The starting design is a 63-residue minibinder that lays its first strand along the edge of a β-sheet in its target, a regulator of ribonuclease activity B domain-containing protein from Hirschia.

Target sequence (possibly one domain of the protein): MFNYPDDFDGEMLGHIRDDGSDMDQPMVIDFAIDAHPENIAEKVAAACKTQLATKGYQVEIIEPDPEDPEDDRWSVYCSIHMIPVYEEIVQIQQELHAIAEPLGGAADGWGTYGNAPENN

Starting design: MTYYKIAPVEARDLEEARRKALEAVARRLRLPLSELPPESIRLRVRRGPGGRRRVLVEVEVER

Computed backbone of the complex, before any changes:
Amino acid sequence: MFNYPDDFDGEMLGHIRDDGSDMDQPMVIDFAIDAHPENIAEKVAAACKTQLATKGYQVEIIEPDPEDPEDDRWSVYCSIHMIPVYEEIVQIQQELHAIAEPLGGAADGWGTYGNAPENN
Amino acid sequence: MTYYKIAPVEARDLEEARRKALEAVARRLRLPLSELPPESIRLRVRRGPGGRRRVLVEVEVER
């Protein structure tokens, strides 16, 4: 059984584990970057594509919801199929922040569906 | 199915934190907010440095 640190990243890993994911097997983890407005998102996505090109990331710009007049936020997601090791998840967030910050963005957490069979 | 998301949000109160968390999830999943009813989301809120609210979000999503 995996024991995680008492912080938000560890708490979420515990939830994913407790809901039936196999934490020894890979899952797709979506790392978020706040990168607003559109031109900043474009710069951040390009930098991520370049600097992460050989590491298996899929890089995606997420535009605001056109149906919500108050939503003007742009984001970049860097997604990777990885074994969800706590220390790597923390380090990736730090690395993405280092890419994004000089361009006007900021690392903004992460998400996943996990890898339990009913989430396929 | 459940999508798990962690995001730091800046919010004055819990209602703003919930709204921002829902918007972030809807944006990631490319769903309109109207398809994420309040009962589809569970929040946990933690204060970070300087009083910032950080949230854990679990969302049930139908395929």

The binder's Y4 and I6 pair their backbones with target T112 and W110, and their side chains reach the target helix carrying F8, M12, I16 and D19. The binder's own helix and the loop after it present R27, R28 and R30 to target D71, D30 and E60. Every structure and binding outcome here is computed, and none is measured. Each mutant is made from and compared with the working design, the best so far. Residues belong to the binder unless marked as the target's.

Y4I + P32K is predicted to weaken binding sharply, and no reliable pose emerges. Y4 lies against target M12, I16, T112 and Y113 and hydrogen-bonds to target D19, whereas P32 only grazes target D65. Isoleucine has neither the ring nor the hydroxyl, making Y4I the likelier cause.

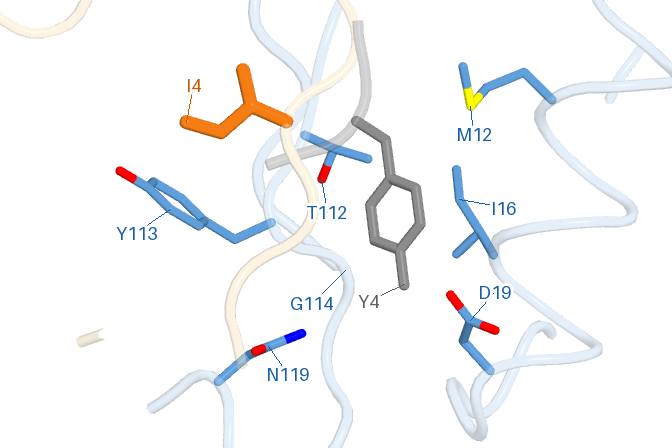
Y4I overlaid on the earlier pose near target M12, I16, D19 and T112, with the old side chain gray, the new one orange and target residues blue. In every panel, a dashed line is a polar contact in that particular model; a bond that most other predictions lack is treated as absent in the text.

With Y3R + L29K, predicted binding is far weaker and the binder cannot be placed with confidence. Y3 covers target G111, T112 and Y113 and hydrogen-bonds to target D30, while L29 just brushes target Y113. Arginine could pair with the aspartate, but probably cannot replace a ring lying over glycine's exposed backbone.

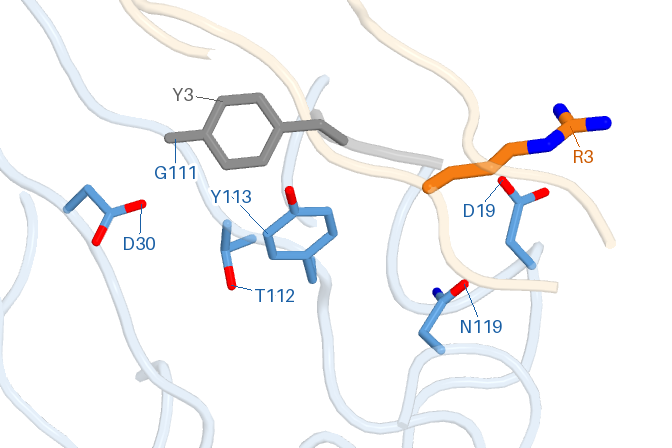
Y3R overlaid on the earlier pose, with target D30, G111, T112 and Y113.

Y3R + I6T is also predicted to weaken binding greatly, leaving the pose uncertain. Besides removing the ring at position 3, it swaps I6, which rests on target F8 and W110, for a smaller, more polar residue. Either edit could be responsible.

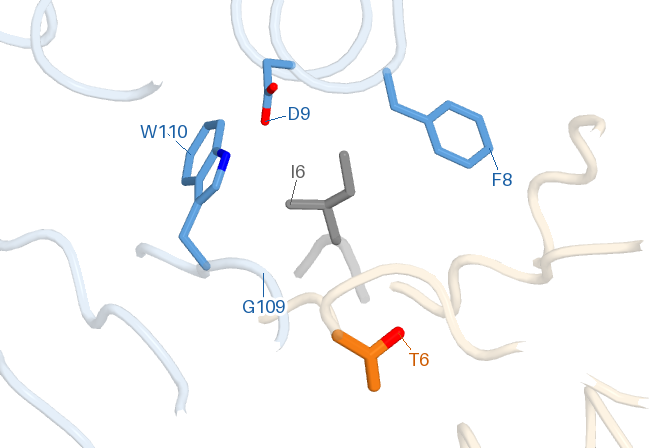
I6T overlaid on the earlier pose, with target F8, D9, G109 and W110.

For Y4K + V55L, the prediction is much weaker binding with no dependable pose. V55 hardly reaches target F8, so suspicion falls on position 4. Lysine might pair with target D19, but its thin, charged side chain seems a poor filler beside target M12 and I16.

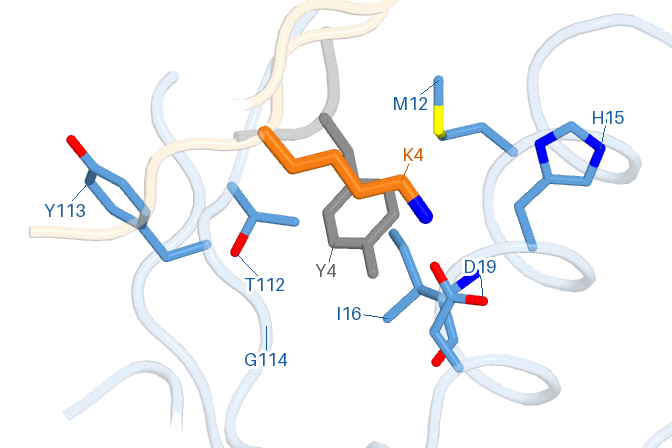
Y4K overlaid on the earlier pose, with target M12, H15, I16 and D19.

M1K + Y3N is predicted to weaken binding severely, and its placement is unresolved. The edits replace M1, which leans on target Y113 and N119, and the Y3 ring. Asparagine can still hydrogen-bond but covers little surface, so lost packing is a plausible explanation.

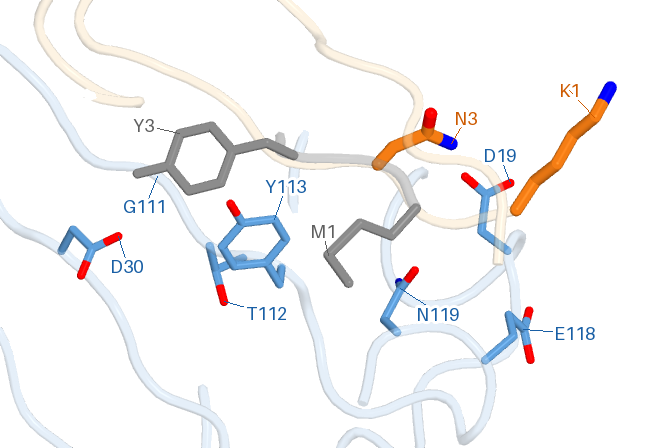
Y3N and M1K overlaid on the earlier pose, with target D30, G111, Y113 and N119.

K5R + A26R is predicted to strengthen binding and becomes the working design. R5 keeps the lysine's hydrogen bond to target Y77 and adds a salt bridge and a hydrogen bond to target D108, the latter to its backbone. Where A26 made no lasting contact, R26 forms salt bridges with target D65 and D68. Both arginines suit these acidic surroundings, and together they apparently outweigh losses elsewhere, including R46's salt bridge to target D6.

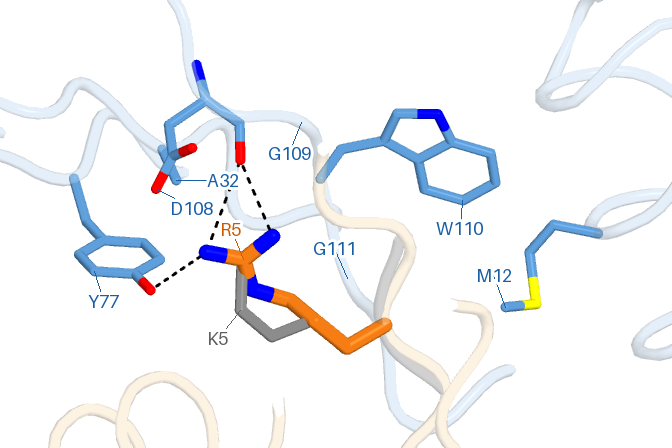
K5R with target Y77, D108, G109 and W110.

Adding I6N + E23R + L33P strengthens predicted binding, and all three edits are carried forward. E23 sat near the like charge of target D68; R23 instead forms salt bridges with target D68 and E70, turning a likely repulsion into attraction. N6 retains the backbone pairing with target W110 and trades isoleucine's packing for contact with target M12 and a hydrogen bond to target D9. Position 33 stays peripheral. The charge reversal is the easiest gain to explain, though its share is unknown.

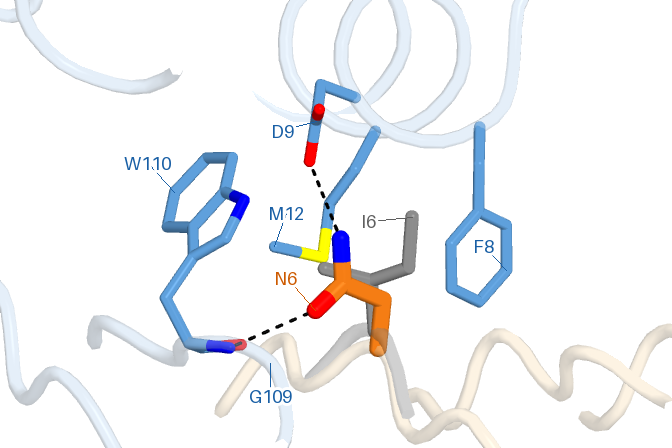
I6N with target F8, D9, M12 and W110.

Y3W + P8L is predicted to strengthen binding and joins the working design. W3 gives up the hydrogen bond to target D30 and packs against that residue as well as target G111, T112 and Y113, suggesting that the ring matters more than the hydroxyl. Unlike proline, L8 has a backbone NH to donate: it extends the strand pairing to target D108 and also reaches target F8. R5 loses its bond to target Y77. In this design, N6 packs against target F8, M12 and W110 and hydrogen-bonds to the backbone of target F8.

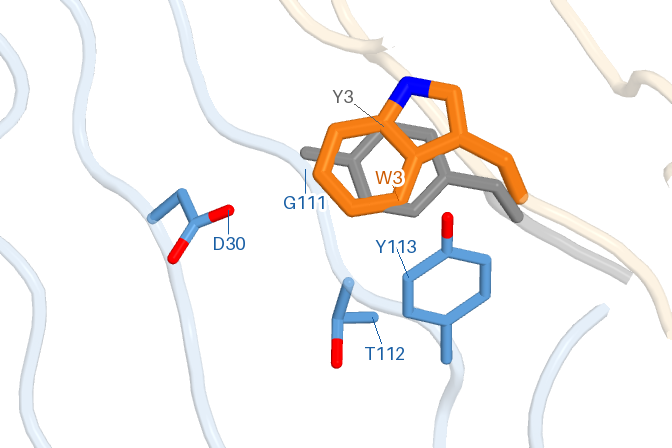
Y3W with target D30, G111, T112 and Y113.

N6T + A17V is predicted to weaken binding substantially, with no trustworthy pose. A17 has no stable contact with the target, which points toward N6T. Threonine's shorter polar reach may miss the backbone of target F8, although valine could also disturb the binder's helix.

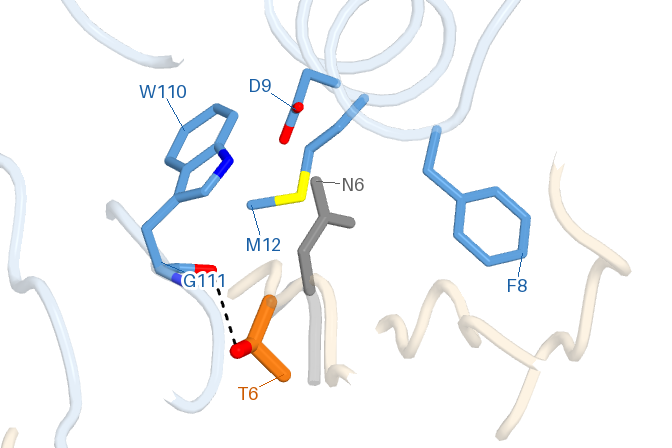
N6T with target F8, D9, M12 and W110.

Predicted binding also weakens steeply with N6T + L31R, whose pose is in doubt. L31 only skims target D65. Any attraction that arginine offers there fails to rescue a mutant lacking N6.

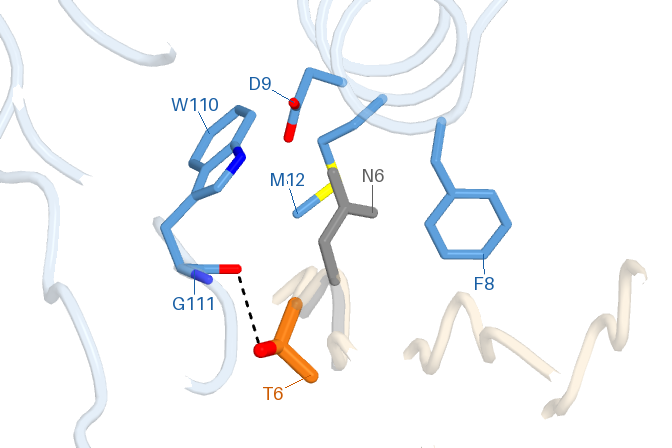
N6T beside target F8, M12, W110 and G111.

N6T + R12E + L22A gives far weaker predicted binding and no convincing placement. Neither R12 nor L22 steadily touches the target, leaving N6T as the only edit to a direct contact. Effects on the binder's fold or overall charge remain possible.

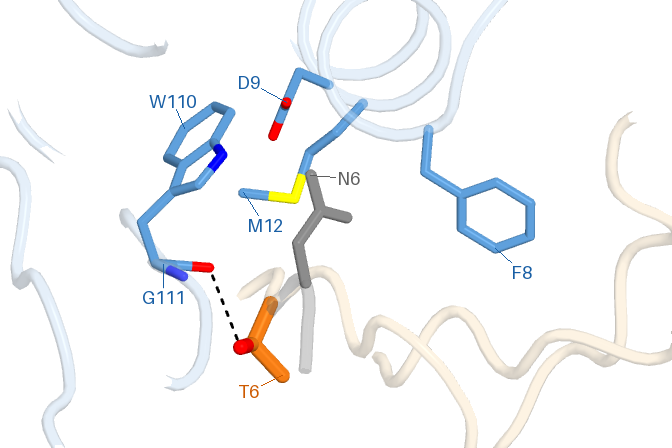
N6T among target F8, D9, M12, W110 and G111.

N6T + G48L is predicted to weaken binding heavily, and the binder shifts. T6 loses the pairing with target W110 and merely grazes target M12 and G111, while position 48 stays clear of the target. W3 leaves target D30 and G111, and M1 leaves target Y113. New contacts from E10 and R19 apparently cannot make up for the displaced strand.

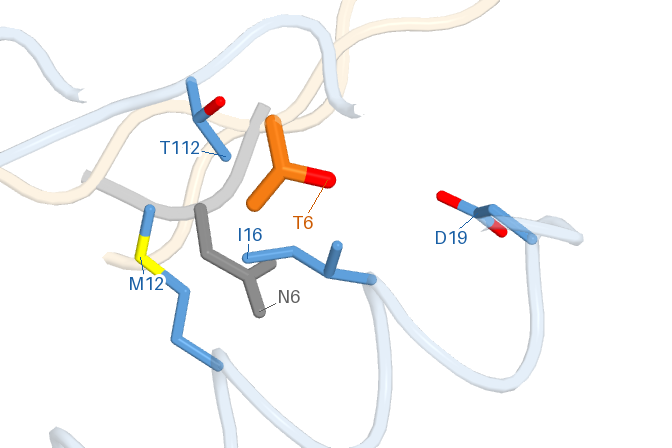
N6T with the old binder overlaid on the new pose, near target M12, I16, D19 and T112.

With N6T + L14R + V59A, binding is predicted to weaken drastically as the pose moves. T6 has just a hydrogen bond to the backbone of target W110, and the other edited positions make no lasting target contact. Y4 takes over from W3 at target D30 and G111, and T2 from M1 at target Y113, as if the strand had slipped by one residue.

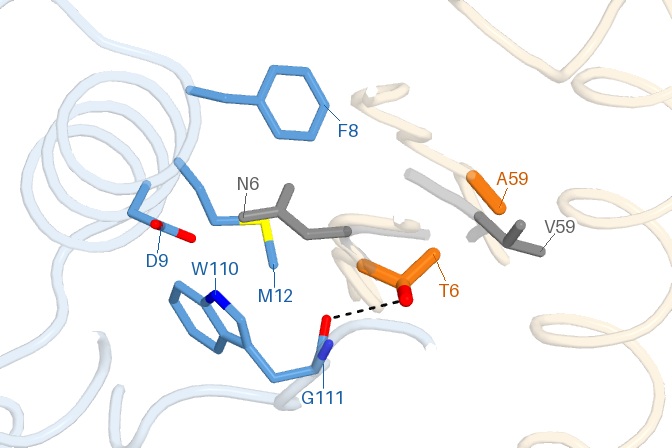
N6T and V59A with target F8, M12, W110 and G111.

N6T + R12E is predicted to weaken binding by a wide margin, even though the pose holds. T6 still pairs with target W110 and touches target M12, but loses asparagine's bond to target F8 and its packing on target F8 and W110. L8's pairing and packing with target D108 give way to a lesser backbone link. This end of the strand appears to loosen, though R12E, away from the interface, also makes the binder more negative toward an acidic target.

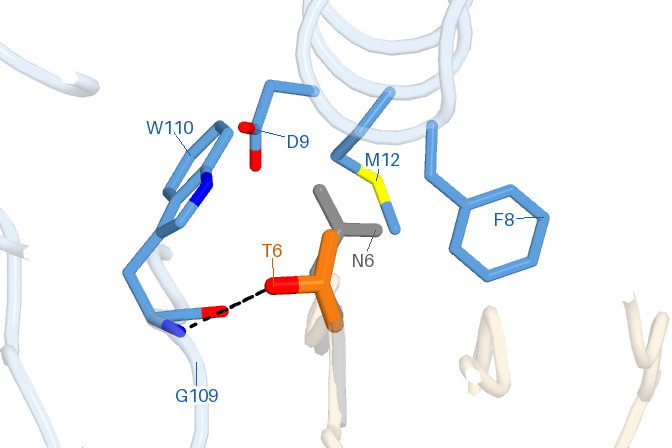
N6T with target F8, M12, G109 and W110.

N6T + L14R likewise yields much weaker predicted binding, without a reliable pose. L14 lies off the interface. The recurring loss with different partner edits implicates threonine at position 6, perhaps because it offers neither isoleucine's nonpolar bulk nor asparagine's amide.

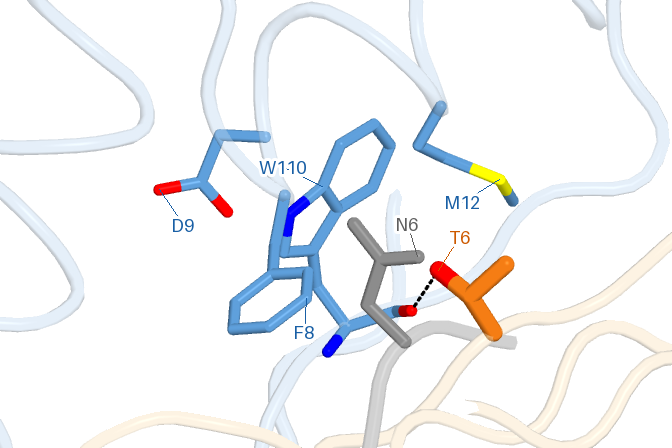
N6T next to target F8, D9, M12 and W110.

T2Y + N6Y is predicted to weaken binding considerably and displaces the binder. Y2 loses threonine's backbone bond to target N119 and scarcely meets target Y113. Y6 rests on target G111 instead of pairing with target W110, and W3 loses its hold on target D30 and G111. Tyrosine may be too large for the site that isoleucine and asparagine occupy.

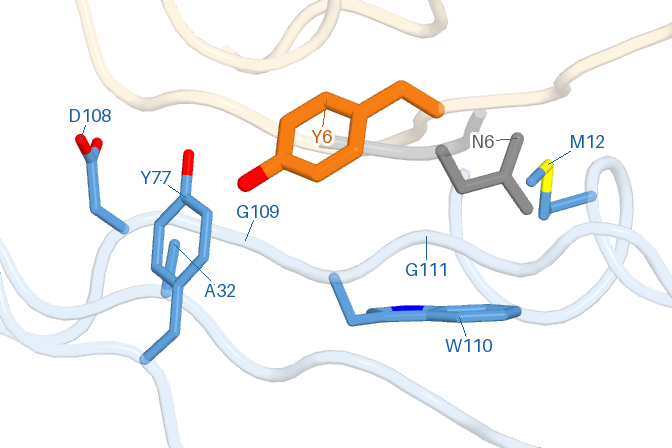
N6Y with the old binder overlaid on the new pose, near target M12, W110 and G111.

For L31K + E58K, predicted binding weakens greatly. K58 replaces a like-charge encounter with target D19 with a salt bridge, but gives up E58's hydrogen bond and packing with target H15. K31 makes no steady contact, and L8 loses its pairing with target D108. The H15 contact may be worth more than the new ion pair, but the contacts do not explain the change at L8.

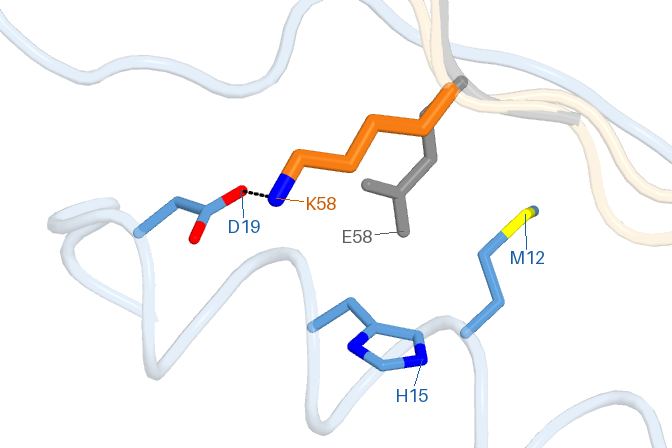
E58K with target M12, H15 and D19.

R46H + V55M is predicted to weaken binding markedly. H46 packs on target F8 but drops R46's salt bridge to target E11, and M55 loses valine's faint contact with target F8. Elsewhere, Y4's bond to target D19 and R5's bonds to target D108 disappear. New salt bridges from R19 and R23 seem not to compensate.

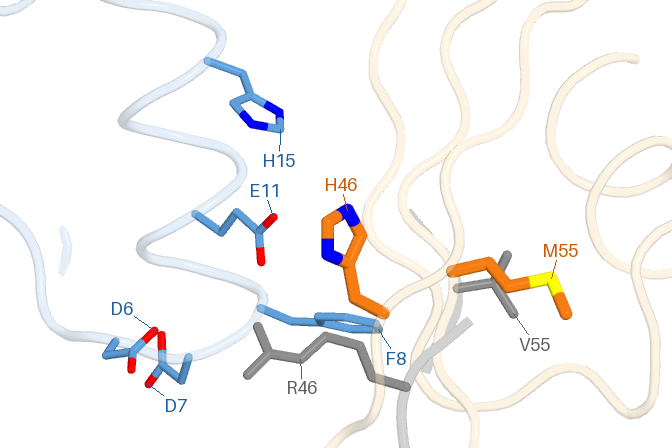
R46H and V55M with target D6, F8, E11 and H15.

Y4A + A24I + R63M leaves predicted binding far weaker and the pose undetermined. Alanine strips away the ring that sits among target M12, H15, I16 and Y113, along with the hydroxyl that meets target D19. This is probably the main cost, although the edits also remove R63's side-chain bond to the backbone of target N120 and enlarge position 24 beside target Y77.

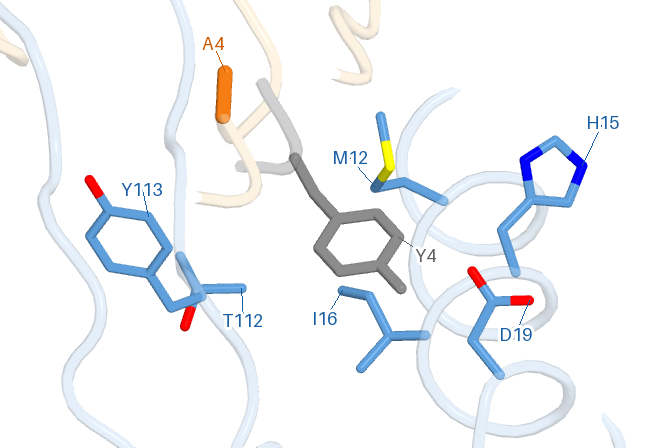
Y4A overlaid on the earlier pose, with target M12, H15, I16, D19 and Y113.

The best design overall carries Y3W + K5R + I6N + P8L + E23R + A26R + L33P. It is predicted to bind far more strongly than the starting design, and its interface is modelled with confidence.

Final design: MTWYRNALVEARDLEEARRKALRAVRRRLRLPPSELPPESIRLRVRRGPGGRRRVLVEVEVER

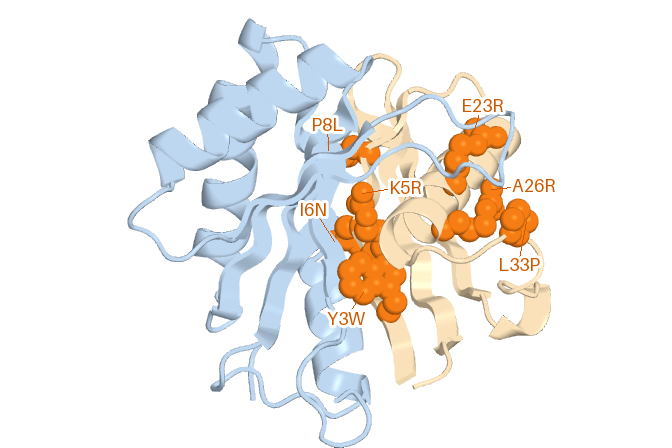
The final complex, with the target pale blue, the binder pale orange and side chains that differ from the start as orange spheres.

Since every mutant combines edits, preferences at single positions are inferences. The predictions favor a first strand held in register, with positions 4, 6 and 8 pairing with target T112, W110 and D108. Position 3 suits an aromatic ring over target G111, with tryptophan in the best design. Position 4 suits tyrosine, which packs against the target helix and reaches target D19. Position 6 accommodates asparagine or isoleucine, and position 8 suits a residue with a free backbone NH, such as leucine.

Around that strand, the predictions favor arginines facing acids: R5 at target D108, R23, R26 and R27 along the target's D68–D71 loop, R28 and R30 at target D30 and E60, and R44 and R46 at target E11. They disfavor losing either ring at positions 3 and 4, placing threonine or tyrosine at position 6, and adding positive charge at the expense of an existing contact, such as that of E58 with target H15.